Designing a nanobody against a DeoR family transcriptional regulator

The starting design is a 126-residue nanobody (VHH) directed at a DeoR family transcriptional regulator from Burkholderiales, possibly a single domain of it. All structures and binding effects here are computed predictions, not experimental findings.

Target sequence: MRTRSAALAVNERQRKILERLMEAGDGGFLGGMTADKYSKITGASKATATRDLADLLQKDLLLVEGVGKATRYVVNVAGWNGTPG

Starting design: EVQLLESGGGLVQAGDSLRLSCAASGRTSRIPKQGWFRQAPGKEREFVAAIKVIDGGTYYADSVKGRFTISRDNAKNTVYLQMNSLKPEDTAIYYCAAKVLLIDPETNFVEILDYWGQGTQVTVSS

Co-folded model of the target and the binder:
Amino acid sequence: MRTRSAALAVNERQRKILERLMEAGDGGFLGGMTADKYSKITGASKATATRDLADLLQKDLLLVEGVGKATRYVVNVAGWNGTPG
Amino acid sequence: EVQLLESGGGLVQAGDSLRLSCAASGRTSRIPKQGWFRQAPGKEREFVAAIKVIDGGTYYADSVKGRFTISRDNAKNTVYLQMNSLKPEDTAIYYCAAKVLLIDPETNFVEILDYWGQGTQVTVSS
Repeated sequence: MRTRSAALAVNERQRKILERLMEAGDGGFLGGMTADKYSKITGASKATATRDLADLLQKDLLLVEGVGKATRYVVNVAGWNGTPG
Repeated sequence: EVQLLESGGGLVQAGDSLRLSCAASGRTSRIPKQGWFRQAPGKEREFVAAIKVIDGGTYYADSVKGRFTISRDNAKNTVYLQMNSLKPEDTAIYYCAAKVLLIDPETNFVEILDYWGQGTQVTVSS
């Protein structure tokens, strides 16, 4: 059985970030992605990082957790009878 | 592609323990979430347990909480389901599952898919 989003285009910065989030394991991005971490990893401005992350949210590839300064982005793996993303 | 292979099923008595294993092979660096489902005869497949690879967070169906434990061995790309205090109603085919993020490096197209193993039979006699 497959549950999927439609295939979605992302830019090179966004791809790099998604790959990094997927490699997290024990030593990765515990606590999720932030705009500051995005900027450091991709070399993009904070404004670009914020726009790229918002685009990934709109595409349902990320979920947002926390509020304000505690905002974190995690990969959207929602499903399986109520397990959180 | 990702392949999932379950093992460890068998016939046990009520009250016994059993450990299921799910080895993942292929492009396993793209698996943010793994889990177990089960299907008893004449019933729909139901969720049992899941683990988020990124942070190790675990989730369980109410019917197995306190008895079953999901864990992952990162070095072996293997997920386990430790089943304690087994009951006859736990009898089912147990399926390993993985949510996989596929990224095409030439086009940067992304999709999220569920992959399933072939299943392993667990039978609990009273």

Residues are numbered sequentially along each chain, not by an antibody scheme. The binder's CDR3 runs beside the target's N-terminal loop, pairing backbones with target L8 and V10. Near the target's other end, W80 sits among binder K33, F37, F47, A50, A97 and K99. Binder R30, P32 and L101 rest against the target helix carrying M22.

1. The predicted interaction between the target and the V110D variant suffers. Binder V110, in CDR3, pairs backbones with target L8 and lies against target V10 and L61. With aspartate, no reliable pose emerges, probably because burying a charge among these hydrophobic side chains is costly. Valine stays.

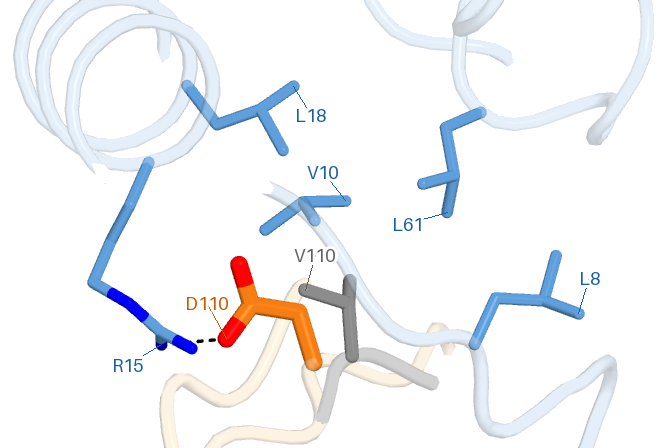
V110D beside target L8, V10 and L61, with the old side chain gray, the new one orange and target residues blue. Only one of the repeated predictions is pictured each time, with dashes for its possible hydrogen bonds; the text follows the consensus of the predictions, so the two can differ.

2. On the matter of I112D, modelled binding worsens. This CDR3 isoleucine only grazes target T3, R4, S5 and N76, yet the variant cannot be placed with confidence. Such light contacts do not explain the loss, and isoleucine remains.

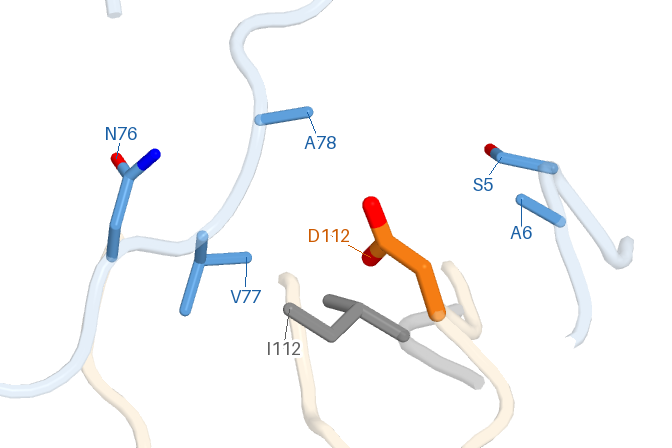
I112D with target S5, N76 and V77.

3. The model suggests that N108G+L113M leaves affinity lower than before. In CDR3, N108 pairs backbones with target V10 and hydrogen-bonds to target E12 and R15, while L113 leans on target R2 and R4. The variant has no dependable pose. Glycine removes the side-chain bonds and may loosen the loop, but either mutation could be responsible. Both are dropped.

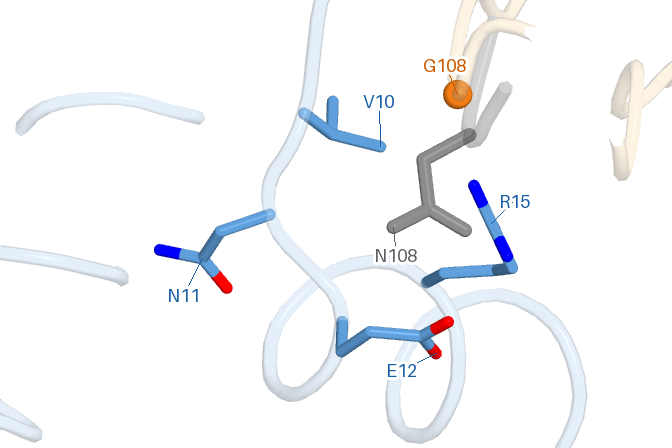
N108G with target V10, E12 and R15.

4. Predicted affinity after I54T stands about level with that of the best design so far. In CDR2, I54 skims target L21, A24, G25 and L30, whereas threonine skims only L30. Neither seems to contribute much, and the mutation is not adopted.

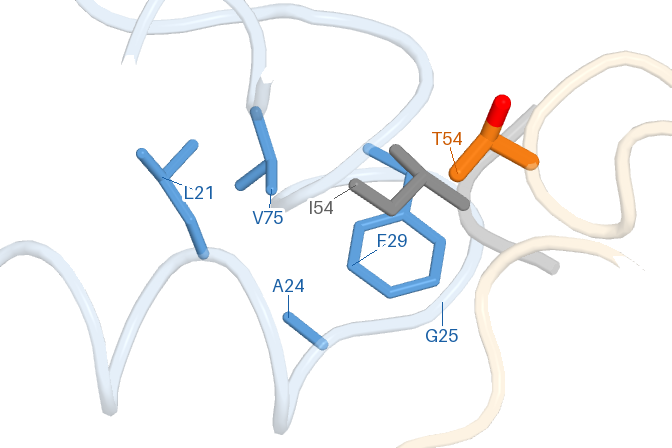
I54T with target L21, A24 and G25.

5. The modelled interaction between the target and the R30A+A98V variant weakens. R30, in CDR1, lies against target E19 and M22, and A98, in CDR3, just reaches target W80. No reliable pose results. Lost helix contact or crowding near the tryptophan could be the cause, and neither mutation is kept.

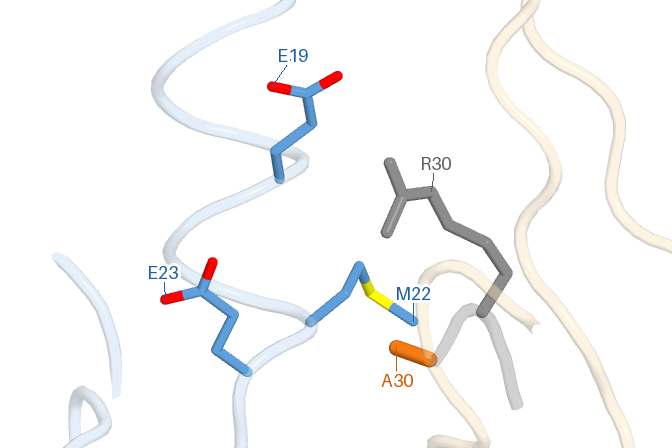
R30A with target E19, M22 and E23.

6. With E111A, predicted binding improves. The CDR3 glutamate forms a salt bridge with target R4 and rests on target A7, while alanine merely brushes target S5 and A7. The contacts do not explain the gain, although an exposed salt bridge often barely repays the cost of shedding water and fixing flexible side chains. E111A is carried forward.

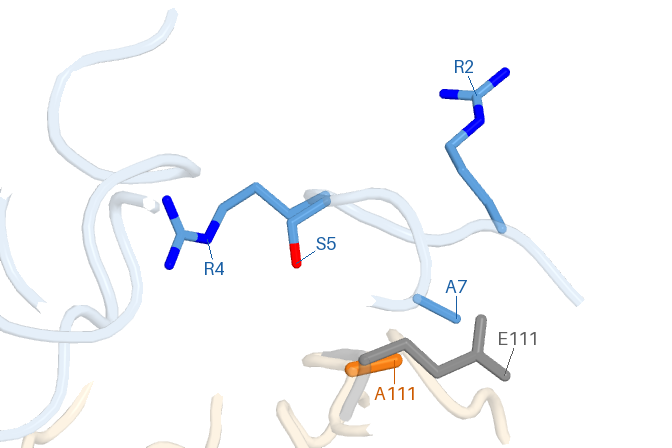
E111A with target R4, S5 and A7.

7. The model suggests that Y115E leaves affinity about where it was. Neither residue at this CDR3 position keeps a lasting contact with the target, which probably explains why the added charge matters so little. Tyrosine stays.

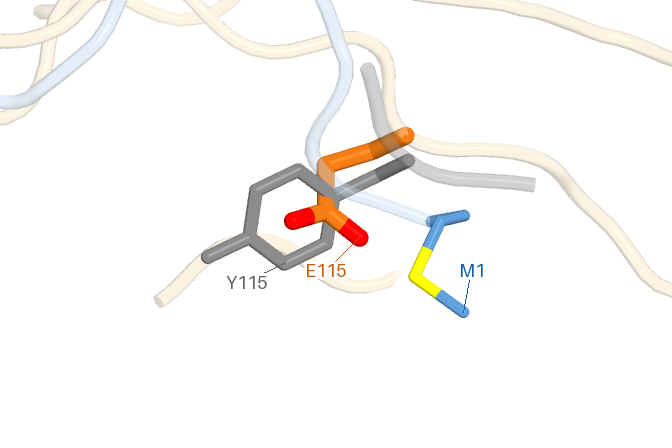
Y115E with target M1.

8. Computed affinity after K33R stands far below that of the best design so far. In that design, this CDR1 lysine hydrogen-bonds to the backbone of target V77 and G79. Arginine still touches target V77 and W80 but loses those bonds, and binder F47 parts from target T83. Lysine's compact charged tip appears to fit where arginine's broad one cannot, so K33 is retained.

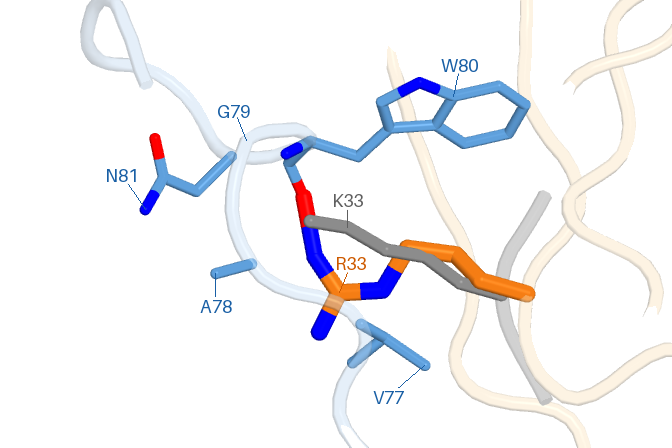
K33R with target V77, G79 and W80.

9. The predicted interaction between the target and the G35M variant suffers greatly. G35, in CDR1, scarcely meets target W80. Methionine presses against that ring, as binder W116 now does, but binder K33 loses contact with it. Glycine probably leaves room that the tryptophan needs, and it stays.

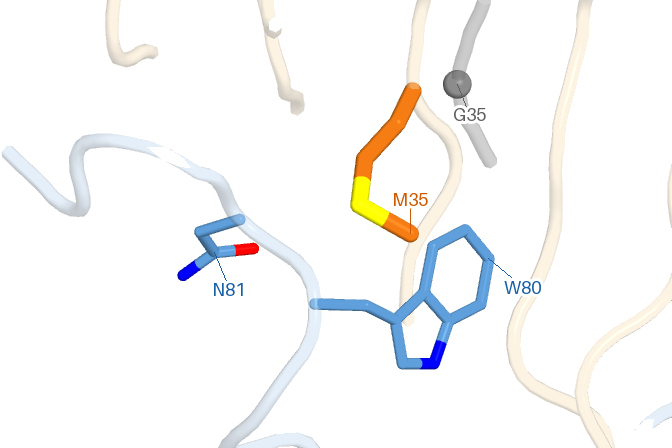
G35M with target W80 and N81.

10. As for N108Y, expected binding declines. Tyrosine preserves the backbone pairing with target V10 and the hydrogen bond to target E12, and also touches target N11. However, the bond to target R15 disappears, and binder I103 leaves target L18. These losses apparently outweigh new contacts from binder L113 and D114 to target R4 and T3. Asparagine remains.

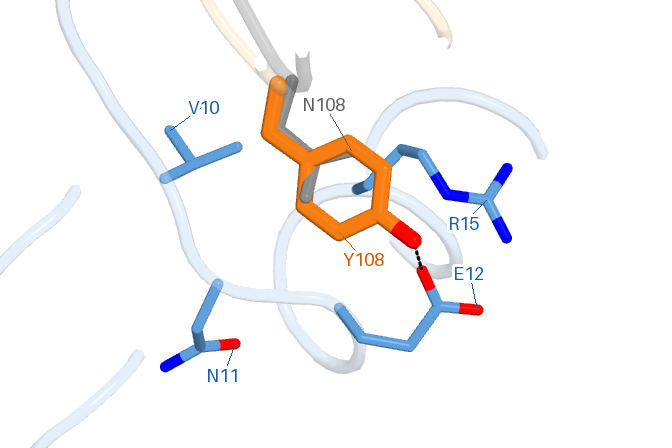
N108Y with target V10, N11, E12 and R15.

11. The model suggests that L101S+N108S leaves affinity far lower than before. In CDR3, L101 covers target M22, and N108 bonds to target V10, E12 and R15. The variant has no trustworthy pose. Short, polar serines plausibly sacrifice both hydrophobic contact and reach, though their separate effects are unknown. Both are discarded.

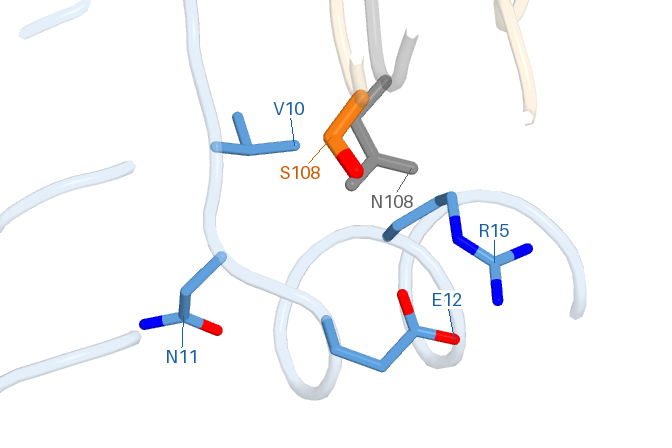
N108S with target V10, E12 and R15.

12. Predicted affinity after K33S falls below that of the best design so far. Like arginine, serine touches target V77 and W80 without bonding to the backbone, and binder F47 again loses target T83. Since larger and smaller replacements both fare worse, lysine's hydrogen bonds probably matter. K33 stays.

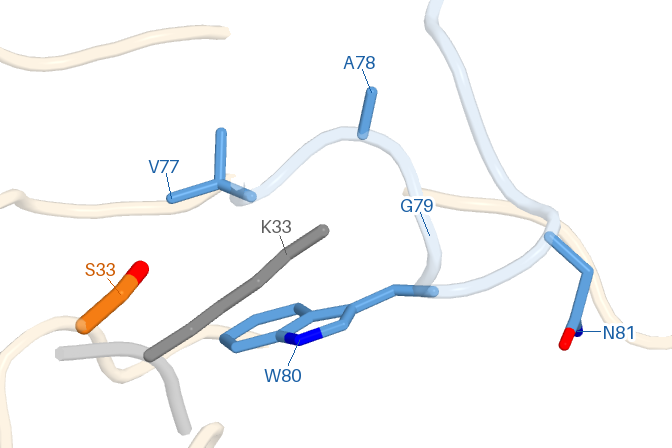
K33S with target V77, G79 and W80.

13. The modelled interaction between the target and the I54R variant benefits. In the best design so far, I54 only grazes target F29 and V74. Arginine settles against V74 and forms a salt bridge with target E65. Binder K33 also gains bonds to the backbone of target T83 and P84, and binder L101 reaches target V75. A long, positive side chain seems to make use of a nearly idle position. I54R joins E111A.

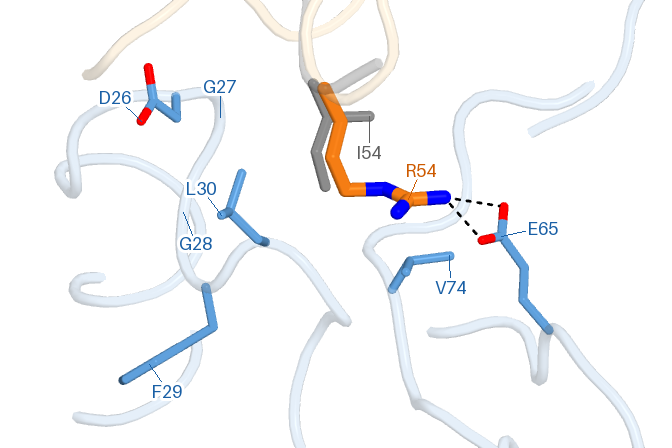
I54R with target F29, E65 and V74.

14. On the matter of K52R+N108R, predicted binding suffers. In CDR2, R52 keeps lysine's bond to the target G85 backbone but loses its packing against target V77 and G85, while binder R54 gains a bond to G85. R108 holds target V10 but no longer hydrogen-bonds to target E12 or R15. Positive charge beside R15 may be unfavorable, though the pair does not isolate this. Neither mutation is kept from this trial.

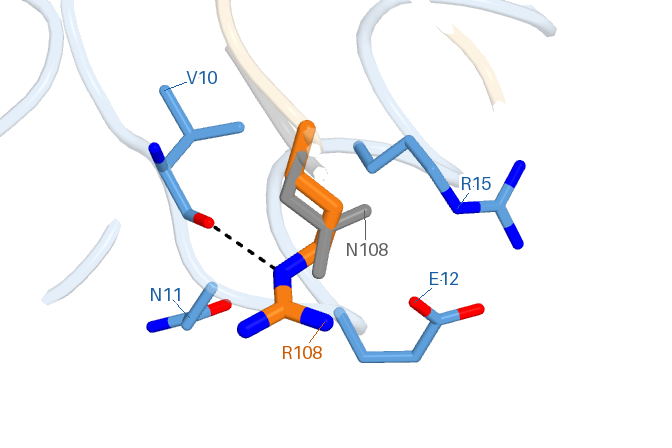
N108R with target V10, E12 and R15.

15. The model suggests that K52R+F109L leaves affinity higher than before. Binder R52 and R54 again bond to the target G85 backbone, with R54 now near the like charge of target R72. In CDR3, F109 spans target A7, L8 and A9, whereas leucine meets only A9. Binder P105 gains contact with target R15, and binder I112 loses a bond to target S5. These mixed changes give no clear explanation, and neither mutation can take sole credit. Both are carried forward.

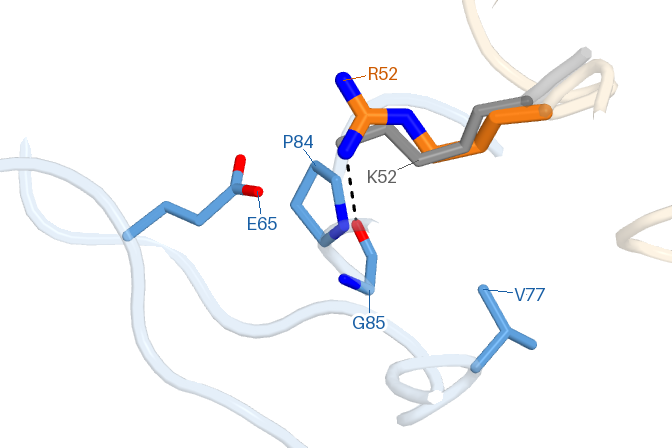
K52R with target V77, P84 and G85.

16. Expected affinity after G35D stands far below that of the best design so far. Like methionine, aspartate contacts target W80 while binder K33 loses it, and here K33 also loses its bonds to the backbone of target G79 and T83. New CDR3 contacts with target M1, R2 and T3 do not compensate. Crowding is the likely common cause, and glycine remains.

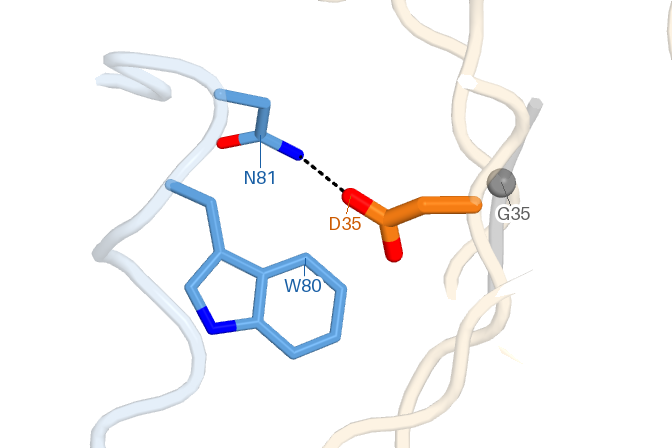
G35D with target W80 and N81.

17. The predicted interaction between the target and the Q34T variant is essentially unaffected. Either residue at this CDR1 position makes only glancing contact with target W80, suggesting that the side chain has little role in the interface. Glutamine stays.

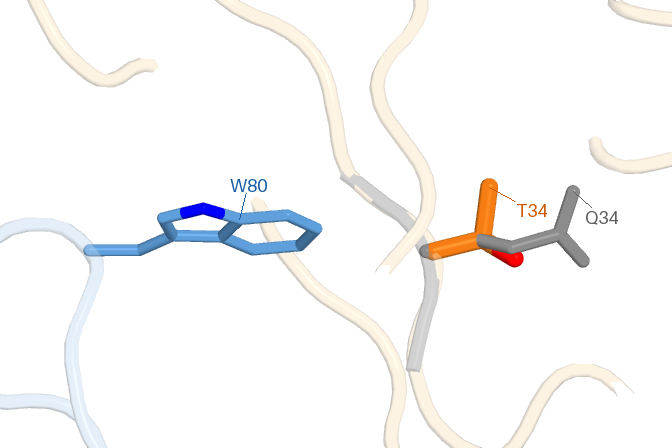
Q34T with target W80.

18. With R54K, modelled binding weakens. Lysine keeps the salt bridge to target E65 and the contact with target V74, and avoids target R72, but loses the bond to the target G85 backbone. Arginine's ability to bond in several directions probably adds something beyond charge, and R54 is retained.

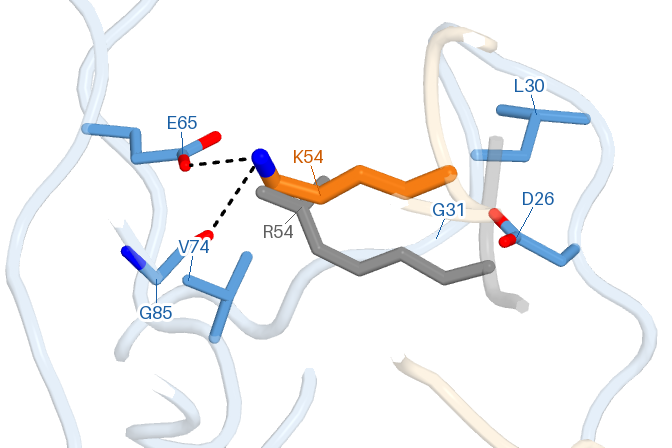
R54K with target E65, V74 and G85.

The best design overall is K52R+I54R+F109L+E111A. It is predicted to bind far better than the starting design, with moderate confidence in the modelled interface.

Final design: EVQLLESGGGLVQAGDSLRLSCAASGRTSRIPKQGWFRQAPGKEREFVAAIRVRDGGTYYADSVKGRFTISRDNAKNTVYLQMNSLKPEDTAIYYCAAKVLLIDPETNLVAILDYWGQGTQVTVSS

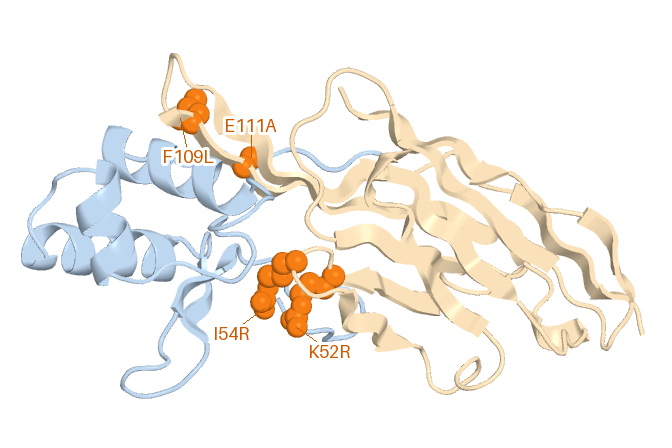
The whole final complex, with the target pale blue, the binder pale orange and the side chains that differ from the start as orange spheres.

Against this target, the predictions favor a binder that encloses target W80 with aromatic F37 and F47, small A50 and A97, and the long side chains of K33 and K99. Binder position 33 is best left as lysine, which bonds to the surrounding target backbone, and position 35 as glycine. Along CDR3, the favored design keeps backbone pairing with target L8 and V10, asparagine at 108 to bond with target R15, and hydrophobic residues at 101, 103, 110 and 112. Arginine suits binder position 54, reaching both target E65 and G85, and alanine is preferred to glutamate at 111. Binder R52 and L109 are supported only as a pair.

The predictions argue against aspartate at binder 110 or 112, added bulk at 35, and exchanging the hydrogen bonds of K33 or N108 for contact alone. Even a swap between lysine and arginine deserves care, because the same charge need not make the same bonds.